Biochemist: The site's most distinctive feature is a phenylalanine on a helix that also carries several arginines. The target is a YozE family protein from Geobacillus, and the binder is an antibody Fv.
Target sequence: MARSFYRYLLRFRHGCEEDPIVRFANGAYDDHSFPKGSADYEELSGYLEVHSDYLESMVLFDELWEQFLHEA
Starting Fv, heavy chain (HC) then light chain (LC): VH: EVQLQQSGAELVKPGSSVKISCKTSGDSFTEYPINWVKQSHGKSLEWIGNIFTTFGITRYNQKFKGKATLTVDKSSSTAYIQLNSLTSEDSAVYYCARNDYVDDDGVPEDMAYWGQGTTLTVSS VL: DIVMTQSPASLSASVGDTVTITCRASEFIKNELTWYQQKQGGSPQLLVYAASNLADAVPSRFSGSGSGTQFSLKINRLQPEDFGTYYCQHDYRSTTAFGGGTKLEIK

Predicted starting complex, target first:
Amino acid sequence: MARSFYRYLLRFRHGCEEDPIVRFANGAYDDHSFPKGSADYEELSGYLEVHSDYLESMVLFDELWEQFLHEA
Amino acid sequence: EVQLQQSGAELVKPGSSVKISCKTSGDSFTEYPINWVKQSHGKSLEWIGNIFTTFGITRYNQKFKGKATLTVDKSSSTAYIQLNSLTSEDSAVYYCARNDYVDDDGVPEDMAYWGQGTTLTVSS
Amino acid sequence: DIVMTQSPASLSASVGDTVTITCRASEFIKNELTWYQQKQGGSPQLLVYAASNLADAVPSRFSGSGSGTQFSLKINRLQPEDFGTYYCQHDYRSTTAFGGGTKLEIK
Repeated sequence: MARSFYRYLLRFRHGCEEDPIVRFANGAYDDHSFPKGSADYEELSGYLEVHSDYLESMVLFDELWEQFLHEA
Repeated sequence: EVQLQQSGAELVKPGSSVKISCKTSGDSFTEYPINWVKQSHGKSLEWIGNIFTTFGITRYNQKFKGKATLTVDKSSSTAYIQLNSLTSEDSAVYYCARNDYVDDDGVPEDMAYWGQGTTLTVSS
Repeated sequence: DIVMTQSPASLSASVGDTVTITCRASEFIKNELTWYQQKQGGSPQLLVYAASNLADAVPSRFSGSGSGTQFSLKINRLQPEDFGTYYCQHDYRSTTAFGGGTKLEIK
């Protein structure tokens, strides 16, 4: 099973939607076009800059990306 | 194997507070939430809330807001529930439970790992 | 809030029987329905997730089905170890709730 940012992100779907991390996870889950298999920062950041009605800021994405990398 | 070990039974007086712990082991750190579930004797399960171990994101059942406070200590991989202003209605078994990994098809599981339960008895 | 209605509340059956228990959601929950089994004296255990996927080590005589608002758990060739209480649960969007439970007793 390949590690992907999408699968890491989906863990947060079970939180309170007042939290922007939770809204990001649920938005990505509902987004048919999300690059679900990607572990490439440039691909993901490029996609999110254009397609991210559900992402509060790119800073939020970068913070989650750093945590994804720290998960061994 | 993921395992959840809860603190022992509590016998407490009305009006006091109690803190129940749930230590996780057997896994690399993950971002799956720790849930808390109440089961009064002879009654159904009631979901209390959940908390994520890294970001401290919480979600509460409206019924338990003000009664329960969920916290986590990341360094010990331990989640806590604090129950305040205890009454006999709070006497129950309290479980912690953790969601599991997304399976090979990307389908997330719900509460796959459960603690053994902690019996709380509130008596005067 | 989404209410989960389980039926029946209790059920008596014999070893070898086939039984079906149901869970109805008051609102659409897609396939985000989970079944748990709780044997007397034990913690609940995950049985079925996402309506129809068996959790690890769950015997194939168990099957879950349904989507939307109507869901079922079927147990074929009931075994002595299957007696206990079954709970459904939704975790759809920002809320979650358990059903009231179905107690499966030996006849």
Numbering is sequential along each chain. What holds target F12 at the start?

Structural biologist: Mostly the heavy chain: E31, F52, F55 and I57 all pack against it. Nearby, HC Y32 covers target R11, HC N50 hydrogen-bonds to the backbone of target H14, and LC E32 pairs with target R13. Structures and binding effects alike are computed, the latter from how a structure prediction model scores each interface; nothing here is measured.

Biochemist: Take the variant HC T30I/Y32F/G106P with LC D91S. What do the old residues do?

Structural biologist: HC T30 grazes target R11 and E71, HC Y32 packs on R11, and LC D91 hydrogen-bonds to H14. HC G106 has no steady contact. The variant is expected to be a weaker binder, so the starting design remains the baseline. The model gives no reliable placement for the new side chains. Losing the acid beside H14 may contribute, but four mutations together can't be separated.

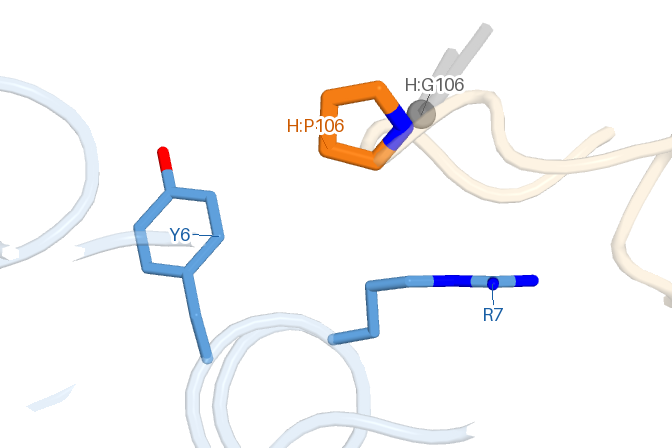
Close-up of HC G106P, old side chain in gray, new one in orange, and target residues Y6 and R7 in blue. Only one of the repeated predictions is pictured each time, with dashes for its possible hydrogen bonds; the discussion ignores those that don't recur across predictions.

Biochemist: Next, HC F55S alone. What does F55 touch?

Structural biologist: It packs on target F12, I21, L64 and Q67, a largely apolar patch. The mutation is predicted to be strongly deleterious, and the interface is no longer modelled with confidence. Serine is small and polar, so it probably can't fill the space the aromatic ring occupies. As the only change, it points directly at F55.

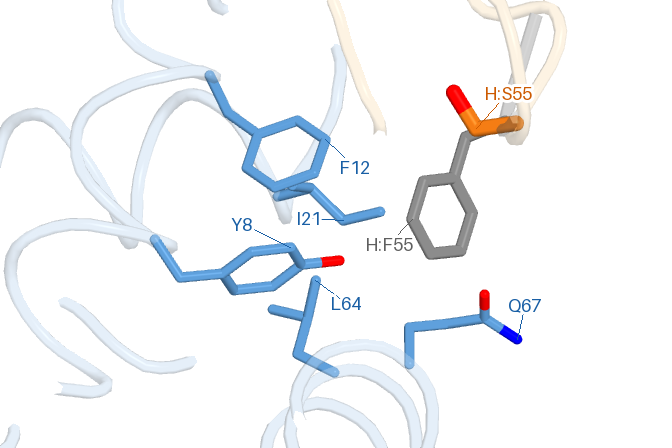
Close-up of HC F55S, laid onto the earlier design's pose, with target Y8, F12, I21, L64 and Q67.

Biochemist: And HC Y32K/G106K with LC E32D?

Structural biologist: HC Y32 packs on target R11, HC G106 touches nothing steadily, and LC E32 forms a salt bridge with target R13. This variant ranks lower than the baseline, again without a dependable pose. One likely problem is K32, which brings a positive charge towards R11. The shorter acid on the light chain could also matter; the combination doesn't say.

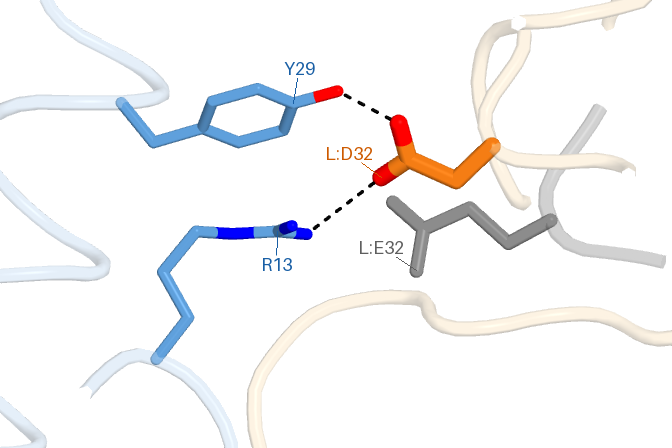
Close-up of LC E32D with target R13 and Y29.

Biochemist: What about HC F55V/D104P? Valine at least stays apolar.

Structural biologist: F55 still has its contacts with F12, I21, L64 and Q67, while HC D104 only brushes target R7. The pair is predicted to weaken binding severely, and the model can't place the new residues convincingly. Valine is greasy but much smaller than phenylalanine, so lost bulk is a reasonable suspect. The proline may share the blame.

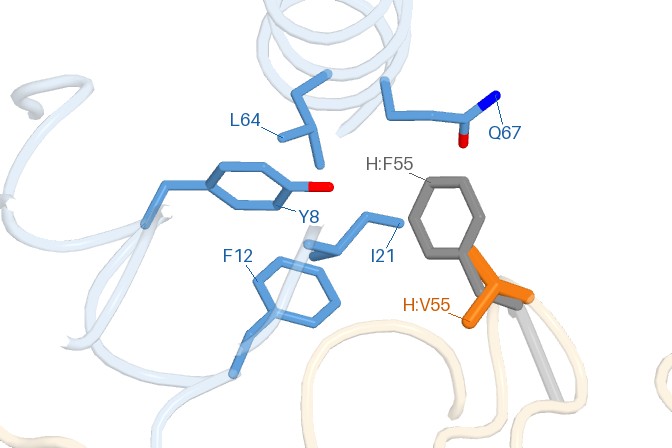
Close-up of HC F55V, laid onto the earlier design's pose, with target Y8, F12, I21, L64 and Q67.

Biochemist: Now HC F52I/V107G.

Structural biologist: F52 packs on target R11, F12 and H14; V107 has no steady contact. The variant is predicted to be beneficial and becomes the baseline. I52 keeps F12 and H14 but gives up R11, and G107 lightly meets Y29. Around them, HC T54 now packs on F12 and the backbone of HC T30 hydrogen-bonds to R11, while E31, Y32 and I57 each lose a contact. A smaller apolar residue may let the neighbors settle differently, though V107G could be helping.

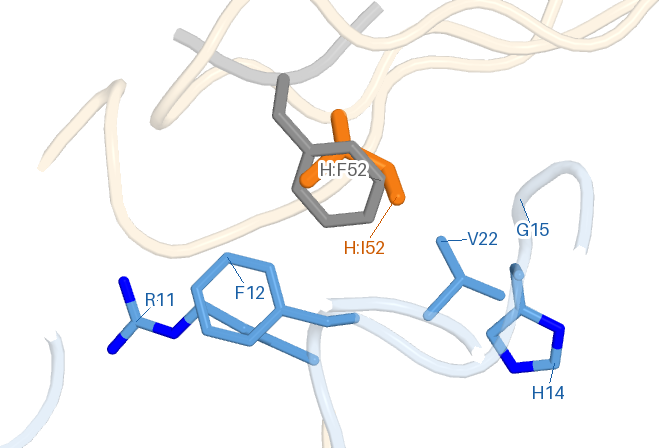
Close-up of HC F52I with target R11, F12, H14, G15 and V22.

Biochemist: On that baseline, HC E31T/Y101D. What are E31 and Y101 doing?

Structural biologist: E31 packs on target R11 but sits near E71, another acid. Y101 scarcely reaches R7. Together the mutations are predicted to strengthen binding, and they carry forward. T31 hydrogen-bonds to E71 and packs on Y8, while D101 forms a salt bridge with R11. The inference is electrostatic: one mutation removes a like-charge clash, the other sets an acid against an arginine. Their shares are unknown.

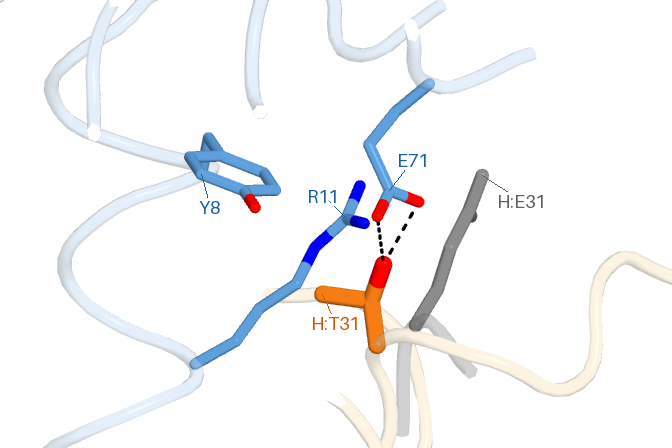
Close-up of HC E31T with target Y8, R11 and E71.

Biochemist: Then HC P33A/G106R/P108Y?

Structural biologist: P33 just grazes target R11, and neither G106 nor P108 has a steady contact. The variant ranks higher and is the new baseline. Y108 now packs on and hydrogen-bonds to H14; A33 and R106 make no steady contact. HC T30 gains packing on E71, though HC Y32 lets go of R11. Tyrosine's mix of ring and hydroxyl plausibly suits H14, but the trio isn't dissected.

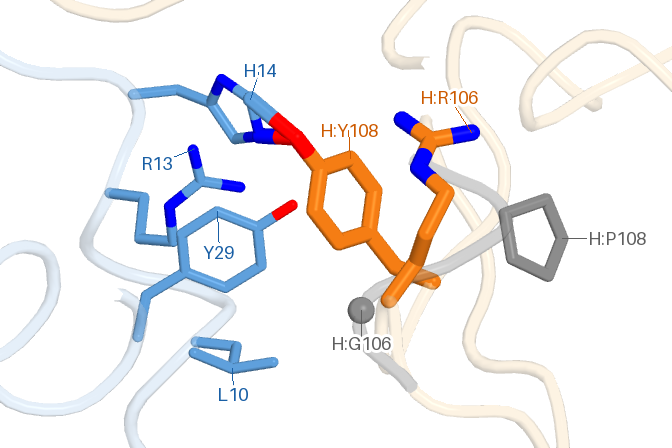
Close-up of HC P108Y and G106R with target L10, R13, H14 and Y29.

Biochemist: HC N99Q is a single mutation. Does N99 reach the target?

Structural biologist: Not steadily. Even so, N99Q is expected to be a stronger binder, and it joins the baseline. Q99 hydrogen-bonds to H14 and packs on it, probably because the longer side chain keeps the amide but extends further. HC D101 switches its salt bridge from R11 to R7, HC E109 packs on R11, and Y108 loses its packing on H14.

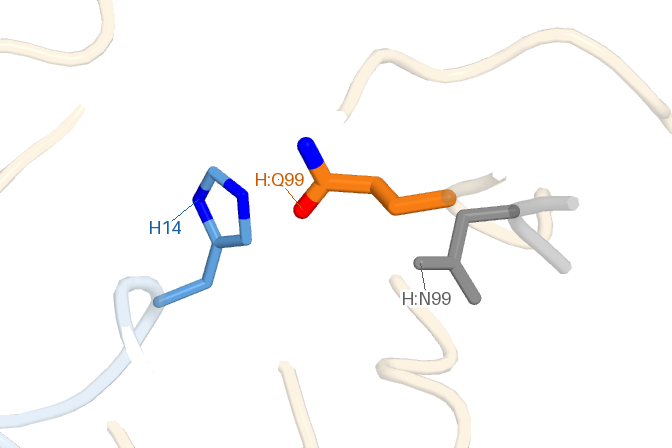
Close-up of HC N99Q with target H14.

Biochemist: Consider HC T31H/G107S.

Structural biologist: By now T31 is busy: its side chain hydrogen-bonds to target Y8 and E71, its backbone to R11 and E71, and it packs on Y8, R11 and F12. G107 barely meets R7 and L10. The variant ranks far lower, so the baseline stands. H31 still packs on Y8, R11 and E71, but the hydrogen bonds and the F12 contact are gone. Histidine is probably too bulky to replace threonine here, with G107S an unresolved partner.

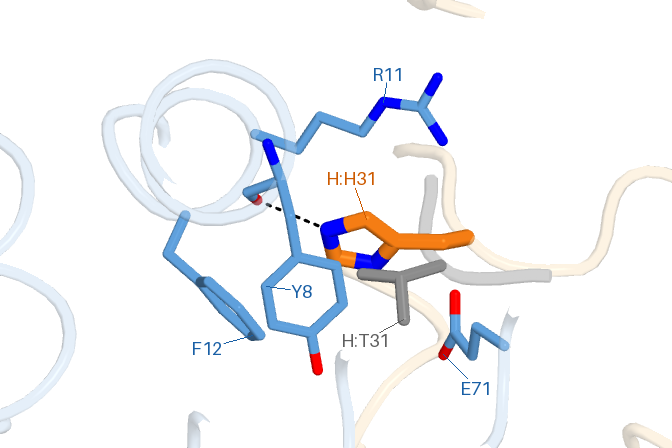
Close-up of HC T31H with target Y8, R11, F12 and E71.

Biochemist: And HC T30Q/D104Y?

Structural biologist: T30 packs on target E71, and D104's backbone hydrogen-bonds to R7. The prediction is a weaker binder. Y104 actually adds packing on M1 and R7 and keeps the backbone bond, whereas Q30 only skims R11 and E71. D101 swings from R7 back to R11. Replacing an acid near R7 may cost favorable charge, but the contacts don't settle it.

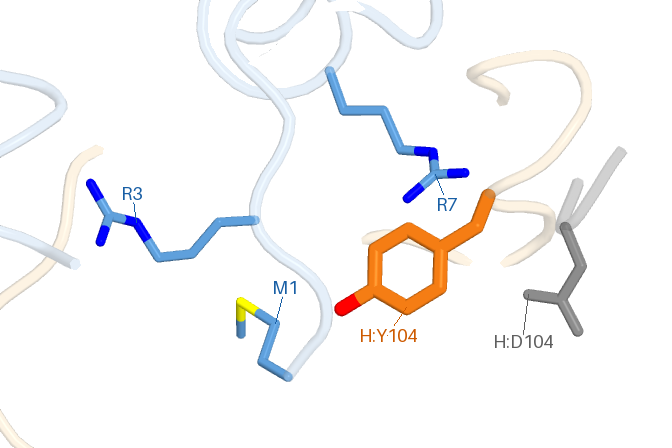
Close-up of HC D104Y with target M1, R3 and R7.

Biochemist: HC D105S, by itself?

Structural biologist: D105's backbone hydrogen-bonds to target R7. The mutation is predicted to be neutral, and the baseline keeps its aspartate. S105 hardly touches R7, but HC R106 picks up a hydrogen bond to Y29, which may offset the loss.

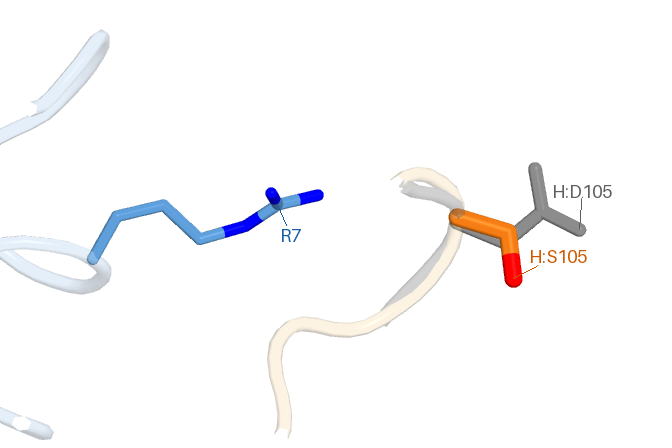
Close-up of HC D105S with target R7.

Biochemist: Now a greasier set: HC Y32L/I52L/T54I/Y108F.

Structural biologist: Y32 has no steady contact, I52 packs on target F12, T54 on F12 and Q67, and Y108 lightly touches L10 and Y29. The set is predicted to be highly deleterious. L32 packs on R11, L52 and I54 on F12, and F108 on L10, yet the whole pose shifts. T31 loses its hydrogen bond to Y8 and its backbone bond to R11. Added apolar contact apparently doesn't repay lost polar contact, though no single mutation can be blamed.

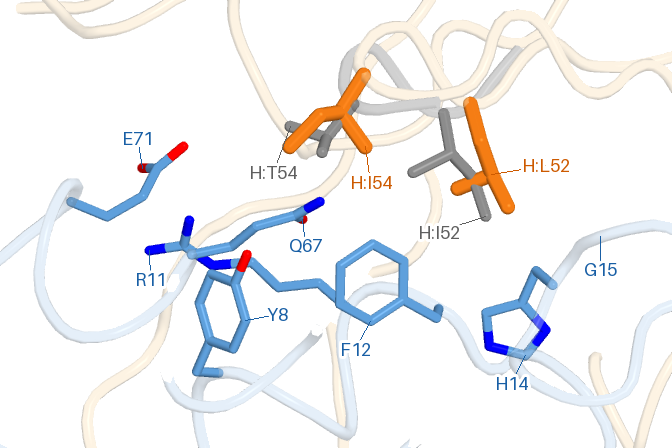
Close-up of HC T54I and I52L with target Y8, R11, F12, H14, G15, Q67 and E71.

Biochemist: What of HC T31F/I52F/D101I/G107V?

Structural biologist: T31 has its hydrogen bonds to Y8 and E71, I52 packs on F12, D101 bridges to R7, and G107 makes only slight contact. This variant is expected to be a much weaker binder, with no trustworthy arrangement of the new residues. Phenylalanine can't supply T31's side-chain hydrogen bonds, and isoleucine can't pair with R7; either could contribute.

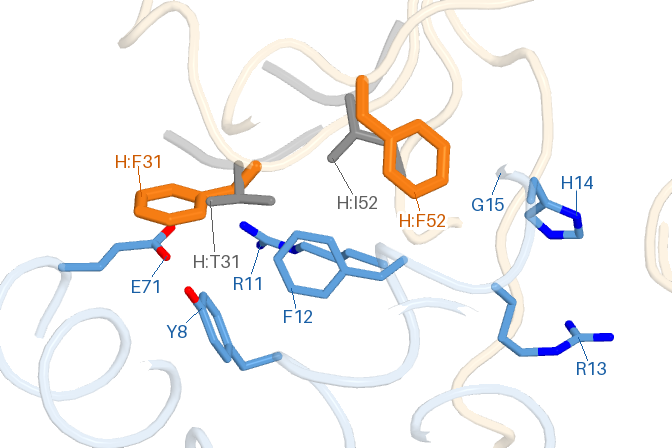
Close-up of HC T31F and I52F with target Y8, R11, F12, R13, H14, G15 and E71.

Biochemist: HC T31V/D101N is subtler: both replacements are close in size.

Structural biologist: The old roles are the same, T31 bonding to Y8 and E71 and D101 bridging to R7. Binding is nonetheless predicted to weaken greatly. V31 still packs on Y8, R11, F12 and E71, but without hydrogen bonds, and N101 barely meets R7. Shape survives while polarity and charge don't, which suggests that chemistry matters here. Which loss costs more is unclear.

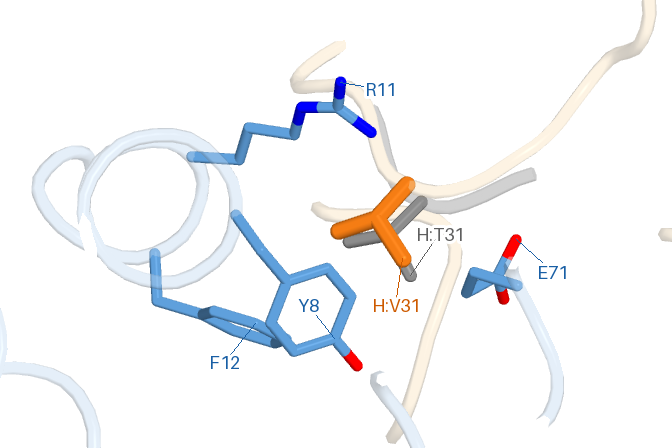
Close-up of HC T31V with target Y8, R11, F12 and E71.

Biochemist: Next, HC F29L/I57L/R59Y with LC S94N.

Structural biologist: I57 packs on target F12, D19 and I21, and R59 on H14, G15 and C16; F29 and LC S94 have no steady contact. The variant is predicted to be beneficial and becomes the baseline. L57 keeps D19 and I21, Y59 keeps G15 and C16, L29 grazes R11, and LC N94 packs on E17. HC T30 now hydrogen-bonds to E71. The new light-chain contact may help, but credit can't be divided.

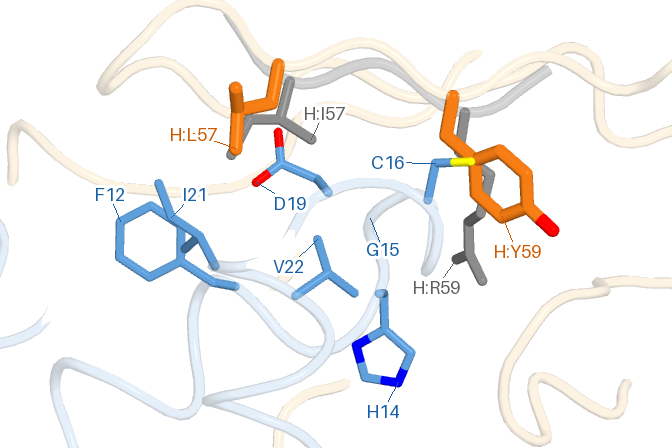
Close-up of HC I57L and R59Y with target F12, H14, G15, C16, D19, I21 and V22.

Biochemist: HC L29W/Y108W brings in two large rings.

Structural biologist: L29 only grazes target R11, and Y108 lightly touches L10, R13 and Y29. The variant ranks far below the baseline. W108 packs on R11 and W29 finds no steady contact. Meanwhile T30 loses its hydrogen bond to E71, and T31 loses its bond to Y8. The extra bulk probably disturbs these smaller polar contacts.

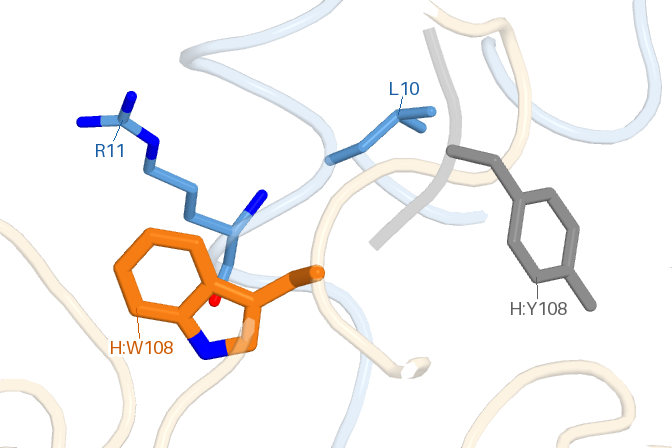
Close-up of HC Y108W, the old binder laid onto the new pose, with target L10 and R11.

Biochemist: And HC T30R/N50K?

Structural biologist: T30 hydrogen-bonds to target E71, and N50's side chain to the backbone of H14. The pair is predicted to be severely deleterious, and the pose loses its reliability. Lysine is longer and charged, so it may not replace N50's compact amide. An arginine near E71 evidently doesn't compensate.

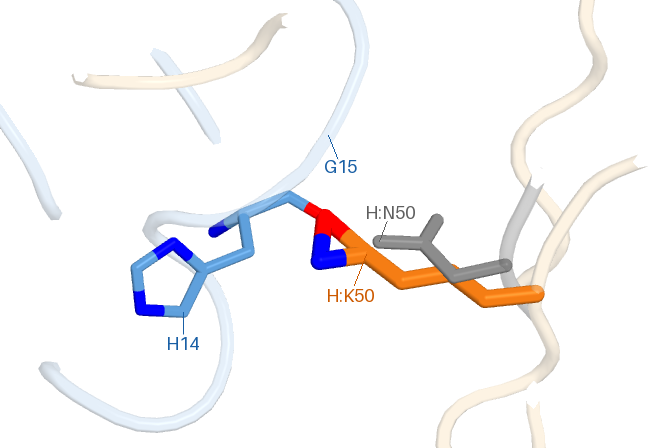
Close-up of HC N50K with target H14 and G15.

Biochemist: So which design stands at the end?

Structural biologist: The baseline from the F29L/I57L/R59Y and LC S94N variant, predicted to bind far more strongly than the start.
Final Fv, HC then LC: VH: EVQLQQSGAELVKPGSSVKISCKTSGDSLTTYAINWVKQSHGKSLEWIGNIITTFGLTYYNQKFKGKATLTVDKSSSTAYIQLNSLTSEDSAVYYCARQDDVDDDRGYEDMAYWGQGTTLTVSS VL: DIVMTQSPASLSASVGDTVTITCRASEFIKNELTWYQQKQGGSPQLLVYAASNLADAVPSRFSGSGSGTQFSLKINRLQPEDFGTYYCQHDYRNTTAFGGGTKLEIK

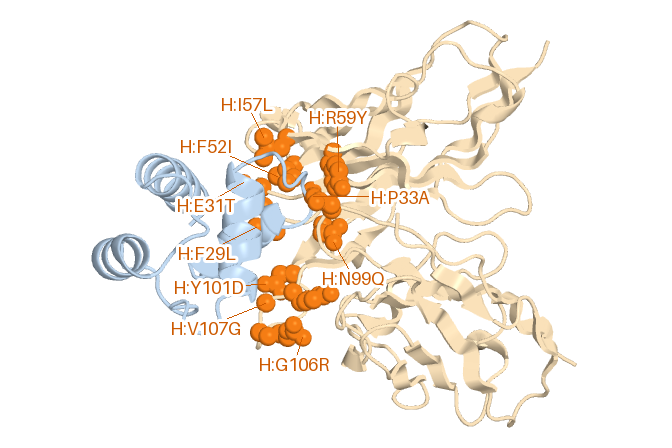
The whole final complex, target pale blue and binder pale orange, with side chains that differ from the start as orange spheres.

Biochemist: What does this target want from a binder?

Structural biologist: The predictions favor a large aromatic at HC 55 against F12, I21 and Q67; serine alone fails badly there, and valine fails in company. Beside it, I52 and T54 suit F12.

At HC 31, they favor a small side chain that can hydrogen-bond to Y8 and E71. Histidine, phenylalanine and valine all rank far lower, though always with partner mutations. T30 is also best left alone, with the same caveat.

Facing the arginines, acids look right: HC D101 towards R7 and LC E32 towards R13. Around H14, keep HC N50 and LC D91, and prefer Q99, the clearest single gain. HC 105 seems tolerant. L57, Y59 and LC N94 are favored only as a group.

Avoid shrinking F55, placing positive charge near R11, or trading polar contacts for grease or bulk. All of this remains prediction until binding is measured.